The target is a bacterial 2-dehydro-3-deoxygalactonokinase.

Target sequence: MRRWQVSGLEYSFVHYFAMTATWEKKLTYFAVDTGTTNTTVWLMRDDRILRESKHPVGVRQTSIHADRELLESALRGTFRSLSRRAPSPPRFVLAAGMLTSQLGLLEVPHVLAPAGVGKLAENVRMKRFARVSPLPFFLVPGVRIGRAPCKLSEVAYSDVIRGEETEIVGFQANAQPRAHAAPWLLLHVGSHSKAIEVDARGRIVRSASTLSGEALHALRTQTILASRLRDLRSQELQKSFFESGVRCSERYGLSRALFMTRLLEGNSRYGQRELYSFLLGSLLASDLRAFRSLGFLAPRPIRIVLSGQPNLQLAWRQMLKKDYDVKVVSPEVRALAFLAGLREIVFASSAYRQFQAGIAGI

Starting minibinder sequence: MIGFGLGQLERLLRFGIFEDDFEKEVKEFIKEHNIKLTKEDKKVIDFIIKNNDKGDSIDFDKIFKENPSLAEKLRKA

Computed backbone of the complex, before any changes:
């Protein structure tokens, strides 16, 4: 057998095994996922979650206050608290998502699609943030579709993602031993909903994002709809009102359907659940139209992995299940994918390799 | 990448959404590794298969907390 074919496999296996064997015996670290409204911190030992800490602080607070102090303080306090429970001192922080944006701790430039684990790893940044922790941070870049700056003529086919790339790498890593690579779509639903195409090589090739989750929040709190919907007690759907919202938005347009939500407030028999469901259906119909018009949901046979916020996942499944192959991801599986993606990307980076070589001297 | 942390069967179960024939893959893994399942274990596995095939979300942490003997078997495999 020729050494270079065997050494290709042998080199990759030996390099990976040496890295993982060394770290898995002693490796305690933090992982961070910062979104628009929330930050999750995990205390990790190797590939296991020891503790999870969730905070209602995301980059929206940085944007609102023009100051990242709330985010920095939440992270600082969480790292201190979790360190007391660690079986050994944490050695570093892995981070992806909005923490790697201008509104987070440091803007790490997006990498241009098509992008897979290798291209992401080449662009990992190692940095320290004294206001947050003495530990080194390994920051995973987001992905952009189309070149920056975006021209008006290009905007319909341009996009950016931050965090979903890490989730995608993690799904691919956990599926790869038996799954034959086929193209698939991640539909991540939340404050920003994203349709992301992944090719047969596991590379992100294009995406489209909507602002519907933030728009929903703004409509509930900053418009005339706030009188009934500001203090929403439950996000449980009423299916008939949801479906009516979808149909009305499709038929009459979003702006009219939003006002029809106001008209329904006048009927004392309808509560928050009915009004919320109609409003949500109206908004998601607009997203569905956008994704279809941009070609993300045609042809029909592509597998849709539906991730994100559970209440939105249920709503999207309700709209999509008749016509599409949809698989809903639980929050725990999404978290495992995100964490696996962080490790895959960072441990393949030269920044991590240099840090790992330095640990032997400590 | 594989072989540390989650057992291989547990990983297959949690990430089965990417399998074209999930039931076949699970049953073949159990057979190939001679994993001894009780009648109750089989009911839990069948529940996971059914919900994965429908495309439903599965709360694995709850399932394994409620079935610790099965969780131990899966961790070792």
């Amino acid at each position: 057998m020729r050494r270079w074919q065997v050494s290709g496999l042998e080199y990759s296996f030996v390099h990976y095994f040496a890295m993982t064997a060394t770290w898995e015996k002693k490796l305690t670290y933090f992982a961070v996922d910062t979104g628009t409204t929330n930050t999750t911190v995990w205390l990790m030992r190797d590939d296991r979650i020891l503790r999870e800490s969730k905070h209602p602080v995301g980059v929206r607070q940085t944007s609102i206050h023009a100051d990242r102090e709330l985010l920095e303080s939440a992270l600082r306090g969480t790292f201190r608290s979790l360190s007391r429970r660690a079986p050994s001192p944490p050695r570093f922080v892995l981070a992806a998502g909005m923490l790697t944006s201008q509104l987070g701790l440091l803007e790490v430039p997006h990498v241009l699609a098509p992008a897979g684990v290798g291209k992401l790893a080449e662009n990992v940044r190692m940095k320290r943030f004294a206001r947050v922790s003495p530990l080194p941070f390994f920051l995973v870049p987001g992905v952009r579709i189309g070149r920056a700056p975006c021209k008006l003529s290009e905007v319909a086919y341009s996009d950016v993602i931050r965090g979903e790339e890490t989730e995608i790498v993690g799904f691919q890593a956990n599926a790869q031993p038996r799954a034959h690579a086929a193209p698939w779509l991640l539909l991540h639903v939340g404050s920003h909903s994203k349709a992301i195409e992944v090719d047969a090589r596991g590379r992100i090739v294009r995406s489209a994002s909507t602002l519907s989750g933030e728009a929903l929040h703004a409509l509930r709190t900053q418009t005339i709809l706030a009188s009934r919907l500001r203090d929403l007690r439950s996000q449980e759907l009423q299916k008939s009102f949801f479906e009516s919202g979808v149909r009305c938005s499709e038929r009459y347009g979003l702006s009219r359907a939003l006002f029809m939500t106001r008209l329904l407030e006048g009927n004392s028999r309808y509560g928050q659940r009915e009004l919320y469901s109609f409003l949500l259906g109206s908004l998601l119909a607009s997203d569905l139209r956008a994704f279809r018009s941009l070609g993300f949901l045609a042809p029909r046979p592509i597998r849709i992995v539906l991730s994100g916020q559970p209440n939105l996942q249920l709503a999207w499944r309700q709209m999509l299940k008749k016509d599409y192959d949809v698989k809903v991801v639980s929050p725990e599986v999404r978290a495992l994918a995100f964490l696996a993606g962080l490790r895959e990307i960072v441990f393949a980076s030269s920044a991590y390799r240099q840090f790992q070589a330095g640990i032997a001297g400590i | 990448m594989i072989g540390f942390g989650l057992g291989q069967l547990e990983r297959l179960l949690r990430f089965g959404i990417f399998e074209d024939d999930f039931e076949k893959e699970v049953k073949e893994f159990i057979k190939e590794h001679n994993i001894k399942l009780t009648k109750e274990d089989k009911k839990v596995i069948d529940f996971i298969i059914k919900n994965n095939d429908k495309g439903d979300s599965i709360d694995f942490d709850k399932i394994f907390k409620e079935n610790p003997s099965l969780a131990e078997k899966l961790r070792k495999a």

All structures and effects on binding described here are computed predictions, not laboratory measurements.

Problem: What do the binder mutations F4W, D20N and K54E together do to affinity for the target?

Solution: Nothing meaningful; predicted affinity holds steady, and the starting design remains the baseline. The binder shifts, and loop position 4 loses its faint contact with target D47, while position 20 still grazes target R303. In helix 3, position 54 hydrogen-bonds to target R317 through its backbone, which may be why the bond survives a charge reversal.

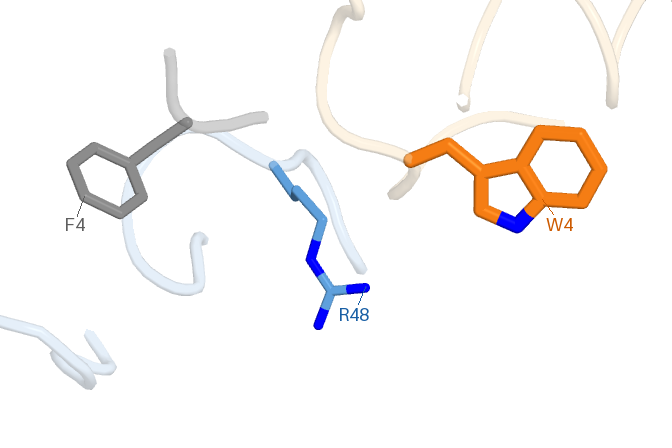
F4W near target R48, with the old binder laid onto the new pose, the old side chain gray, the new one orange and target residues blue. In every panel, a dashed line is a polar contact in that particular model; a bond that most other predictions lack is treated as absent in the text.

Problem: Should I2Y, R11L and K54D go into the affinity-maturation round?

Solution: No; they are predicted to undermine binding severely. In the baseline, binder I2 brushes target A173, R11 in helix 1 rests against target N174, and the K54 backbone bonds to target R317. The variant cannot be placed reliably on the target, and this trial cannot assign the blame to any one mutation.

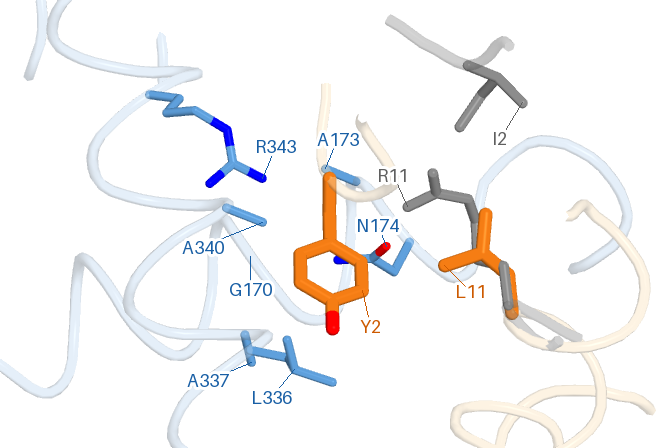
I2Y and R11L, laid onto the earlier pose, near target A173, N174, L336 and R343.

Problem: Does F4Y raise, lower or preserve binding?

Solution: It preserves predicted binding, so the baseline stays. Where binder F4 only grazed target D47, tyrosine lies against target L336, and binder I17 gains contact with target F171. This extra packing brings no clear benefit.

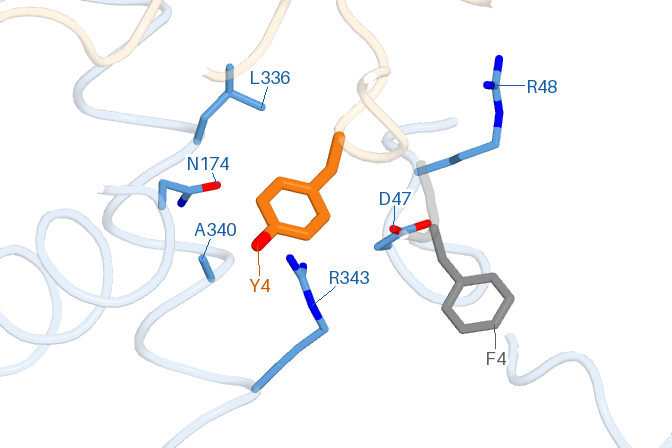
F4Y near target D47, N174 and L336, with the old binder laid onto the new pose.

Problem: Does E19I do anything to binding at all?

Solution: Yes, it greatly strengthens predicted binding and joins the baseline. The glutamate in this binder loop hardly reached target A179 and R303, whereas isoleucine packs against target R178. Its neighbors engage too: F18 forms a backbone-to-backbone hydrogen bond with target H180, and D20 bonds to and packs against the same histidine. A nonpolar side chain probably suits the hydrocarbon stretch of the arginine and settles the loop alongside it.

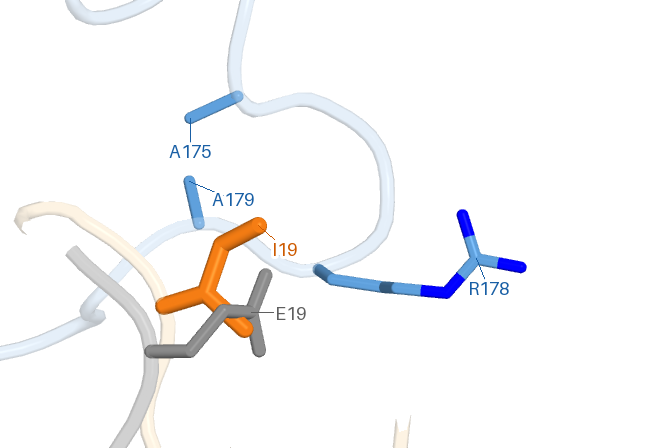
E19I with target A175, R178 and A179.

Problem: What does G55S do to the binder's affinity?

Solution: It sharply lowers predicted affinity and is dropped. Binder G55, in the loop after helix 3, pairs its backbone with that of target V328; with serine, no dependable binding pose emerges. The loop may need a backbone shape or a close approach that glycine allows more readily.

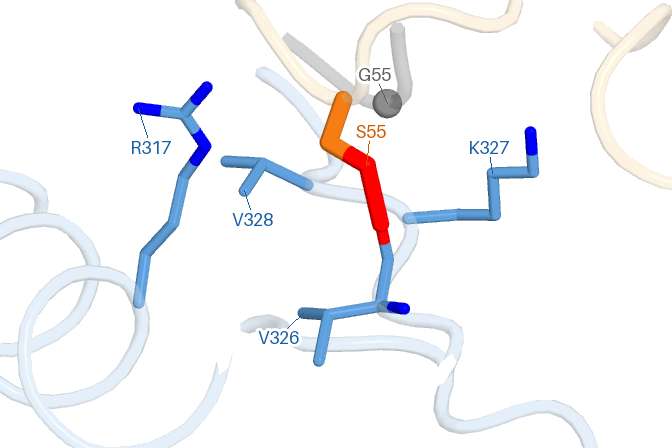
G55S with target R317, V326, K327 and V328.

Problem: Should R11F be carried into affinity maturation?

Solution: No; modelled binding suffers badly. In the current baseline, binder R11 packs against target N174 and hydrogen-bonds to the backbone of target N174 and Q176. The variant has no trustworthy pose, plausibly because a phenyl ring cannot donate those bonds. The earlier loss involving R11L fits this reading.

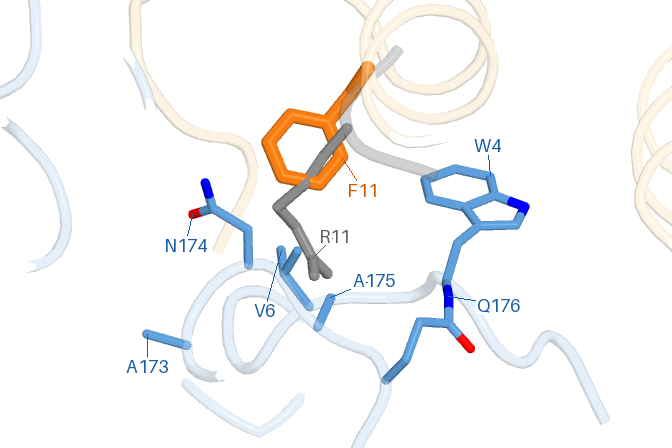
R11F with target A173, N174, A175 and Q176.

Problem: Do I2V, R14A and F29M together raise, lower or preserve binding?

Solution: They lower predicted binding and are not kept. Binder position 2 leaves target R343 and F347 to skim target I49 and L50. Position 14 trades packing against target L336 for a light touch on V333, while position 29 still just reaches target R178.

Binder M1 now meets target E332, and binder F4 and L6 meet L336. However, binder G5 loses its bond to target D47, and target H180 loses the F18 backbone bond and D20 packing. These losses may outweigh the gains, but no mutation is isolated.

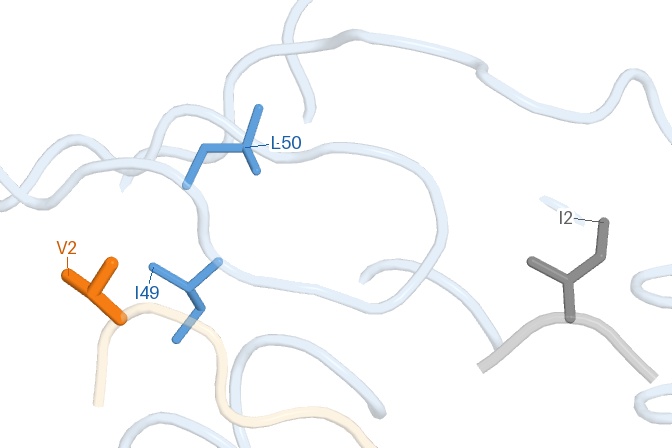
I2V near target I49 and L50, with the old binder laid onto the new pose.

Problem: Does I19V affect binding at all?

Solution: Not really; it is predicted to be neutral, and the baseline keeps I19. Valine rests against target R178 just as isoleucine does, suggesting that a smaller branched, nonpolar side chain is enough.

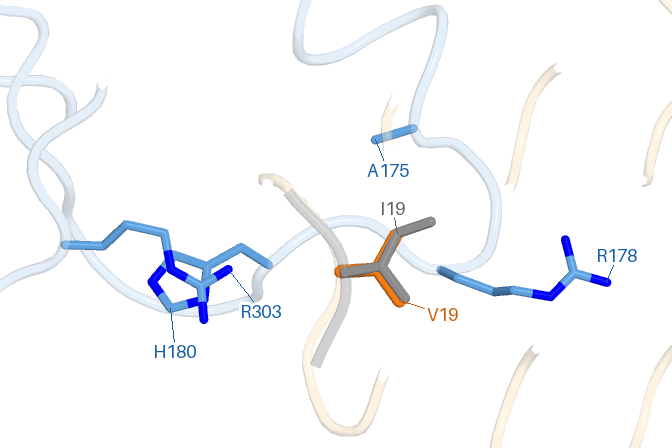
I19V with target A175, R178, H180 and R303.

Problem: What does F4Y do to affinity now that the baseline carries E19I?

Solution: Computed affinity again holds steady, and F4 stays. Here binder F4 packs against target A173 and N174, with its backbone bonded to target D47, while tyrosine moves to target K26 and D46. The binder's N-terminal loop seems to have several comparable resting places.

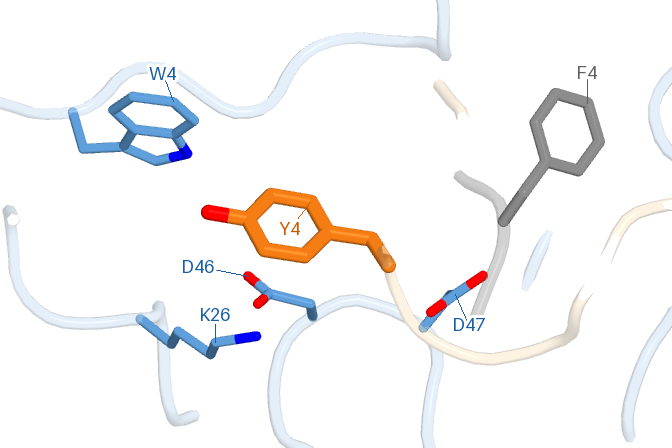
F4Y near target K26, D46 and D47, with the old binder laid onto the new pose.

Problem: Does R14F belong in the affinity-maturation round?

Solution: No; it is expected to weaken binding. Either side chain at this helix 1 position lies against target L336, but elsewhere binder E25 loses its packing with target R178. A ring beside leucine looks chemically reasonable, and the local contacts do not explain the decline.

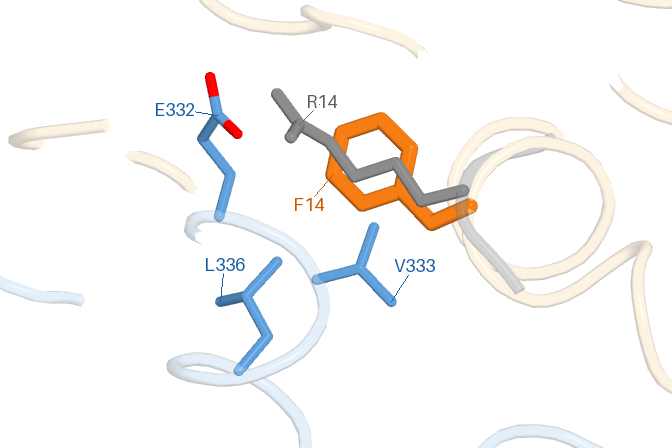
R14F with target E332, V333 and L336.

Problem: Does F15M raise, lower or preserve binding to the target?

Solution: It lowers predicted binding drastically, so the baseline stands. Binder F15, in helix 1, sits in a largely nonpolar pocket formed by target F171, N174, V333, L336 and A337. With methionine, the binder's placement becomes uncertain. Methionine is also hydrophobic, so the pocket probably needs the breadth and rigidity of the ring.

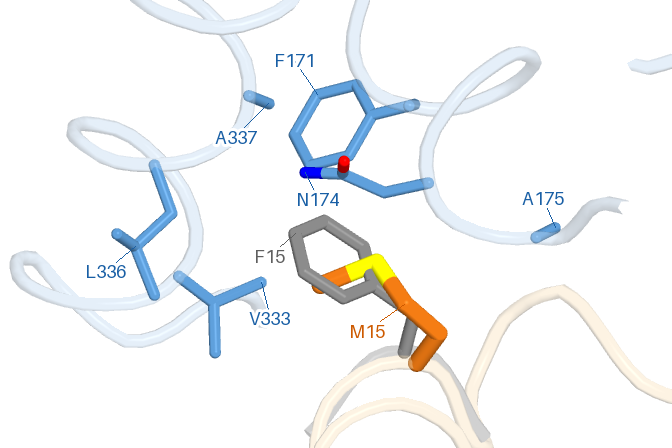
F15M with target F171, N174, V333, L336 and A337.

Problem: Does F29I make any difference to binding?

Solution: Yes, it weakens modelled binding and is set aside. In helix 2, isoleucine packs against target R178, which phenylalanine scarcely touched. But the binder shifts, and target H180 loses its backbone bond with binder F18 and its bonding and packing with binder D20. Closer contact in one spot apparently comes at the expense of the nearby loop.

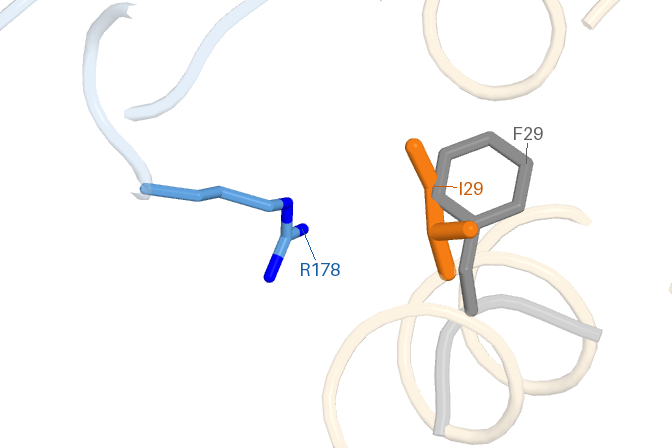
F29I with target R178.

Problem: What do Q8E, L12I and D20R together do to the binder's affinity?

Solution: They raise predicted affinity greatly, and all three enter the baseline. In helix 1, position 8 goes from having no stable contact to a salt bridge with target R178, and position 12 goes from brushing that arginine to packing against it.

Binder position 20 gives up its salt bridge to target R303 and its hydrogen bond to target H180. As arginine, it still packs against H180, pairs backbones with R178 and bonds to the backbone of target A179. Binder I19 also gains contact with target A175, while binder N52 loses its bond to target K327. Surrounding R178 with complementary charge and nonpolar surface likely helps, though no single mutation can be credited.

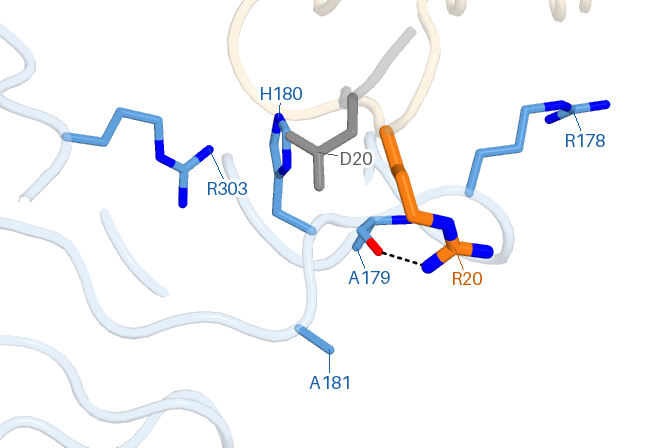
D20R with target R178, A179, H180 and R303.

Problem: Should D53E, S57H and F60V go into the affinity-maturation round?

Solution: No; they are predicted to damage binding heavily. Binder position 53 keeps its backbone bond to target K327, and position 57 moves from target V328 to S330. In helix 4, F60 packed against target V333 and bonded through its backbone to target E332, but valine makes no lasting contact.

Binder I58 also loses its bond to S330, and binder I2 and I17 come away from target R343 and V329, respectively. Removing the ring or enlarging position 57 could loosen this stretch, but the effects cannot be separated.

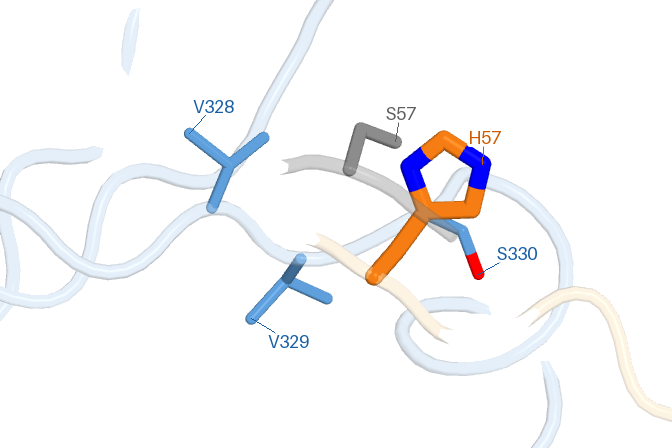
S57H with target V328, V329 and S330.

Problem: Which design is best overall?

Solution: The one carrying Q8E, L12I, E19I and D20R is predicted to bind far better than the start, with a confidently modelled interface.

Final sequence: MIGFGLGELERILRFGIFIRDFEKEVKEFIKEHNIKLTKEDKKVIDFIIKNNDKGDSIDFDKIFKENPSLAEKLRKA

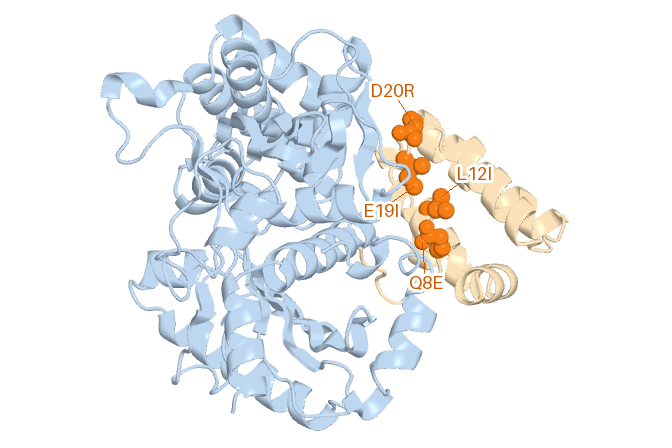
The whole final complex, with the target pale blue, the binder pale orange and side chains that differ from the start as orange spheres.

Problem: What does this target want from a binder?

Solution: The predictions favor aromatic side chains on its nonpolar surface: binder F15 against target F171, V333 and L336, binder F18 against target W184 and V305, and binder F60 against V333. Of these, only F15 is tested alone. They also favor arginine at binder position 11 to bond with the target backbone, and glycine at 55, within a stretch whose backbone bonds along target K327 to E332.

The predicted gains cluster around target R178 to H180. A branched, nonpolar residue, isoleucine or valine, suits binder position 19, and E8, I12 and R20 help as a set. Position 4 accepts tyrosine as readily as phenylalanine.

The predictions argue most strongly against R11F, F15M, G55S and the combinations I2Y/R11L/K54D and D53E/S57H/F60V. They also disfavor R14F, F29I and I2V/R14A/F29M. New packing elsewhere does not appear to compensate for pulling the binder away from target H180.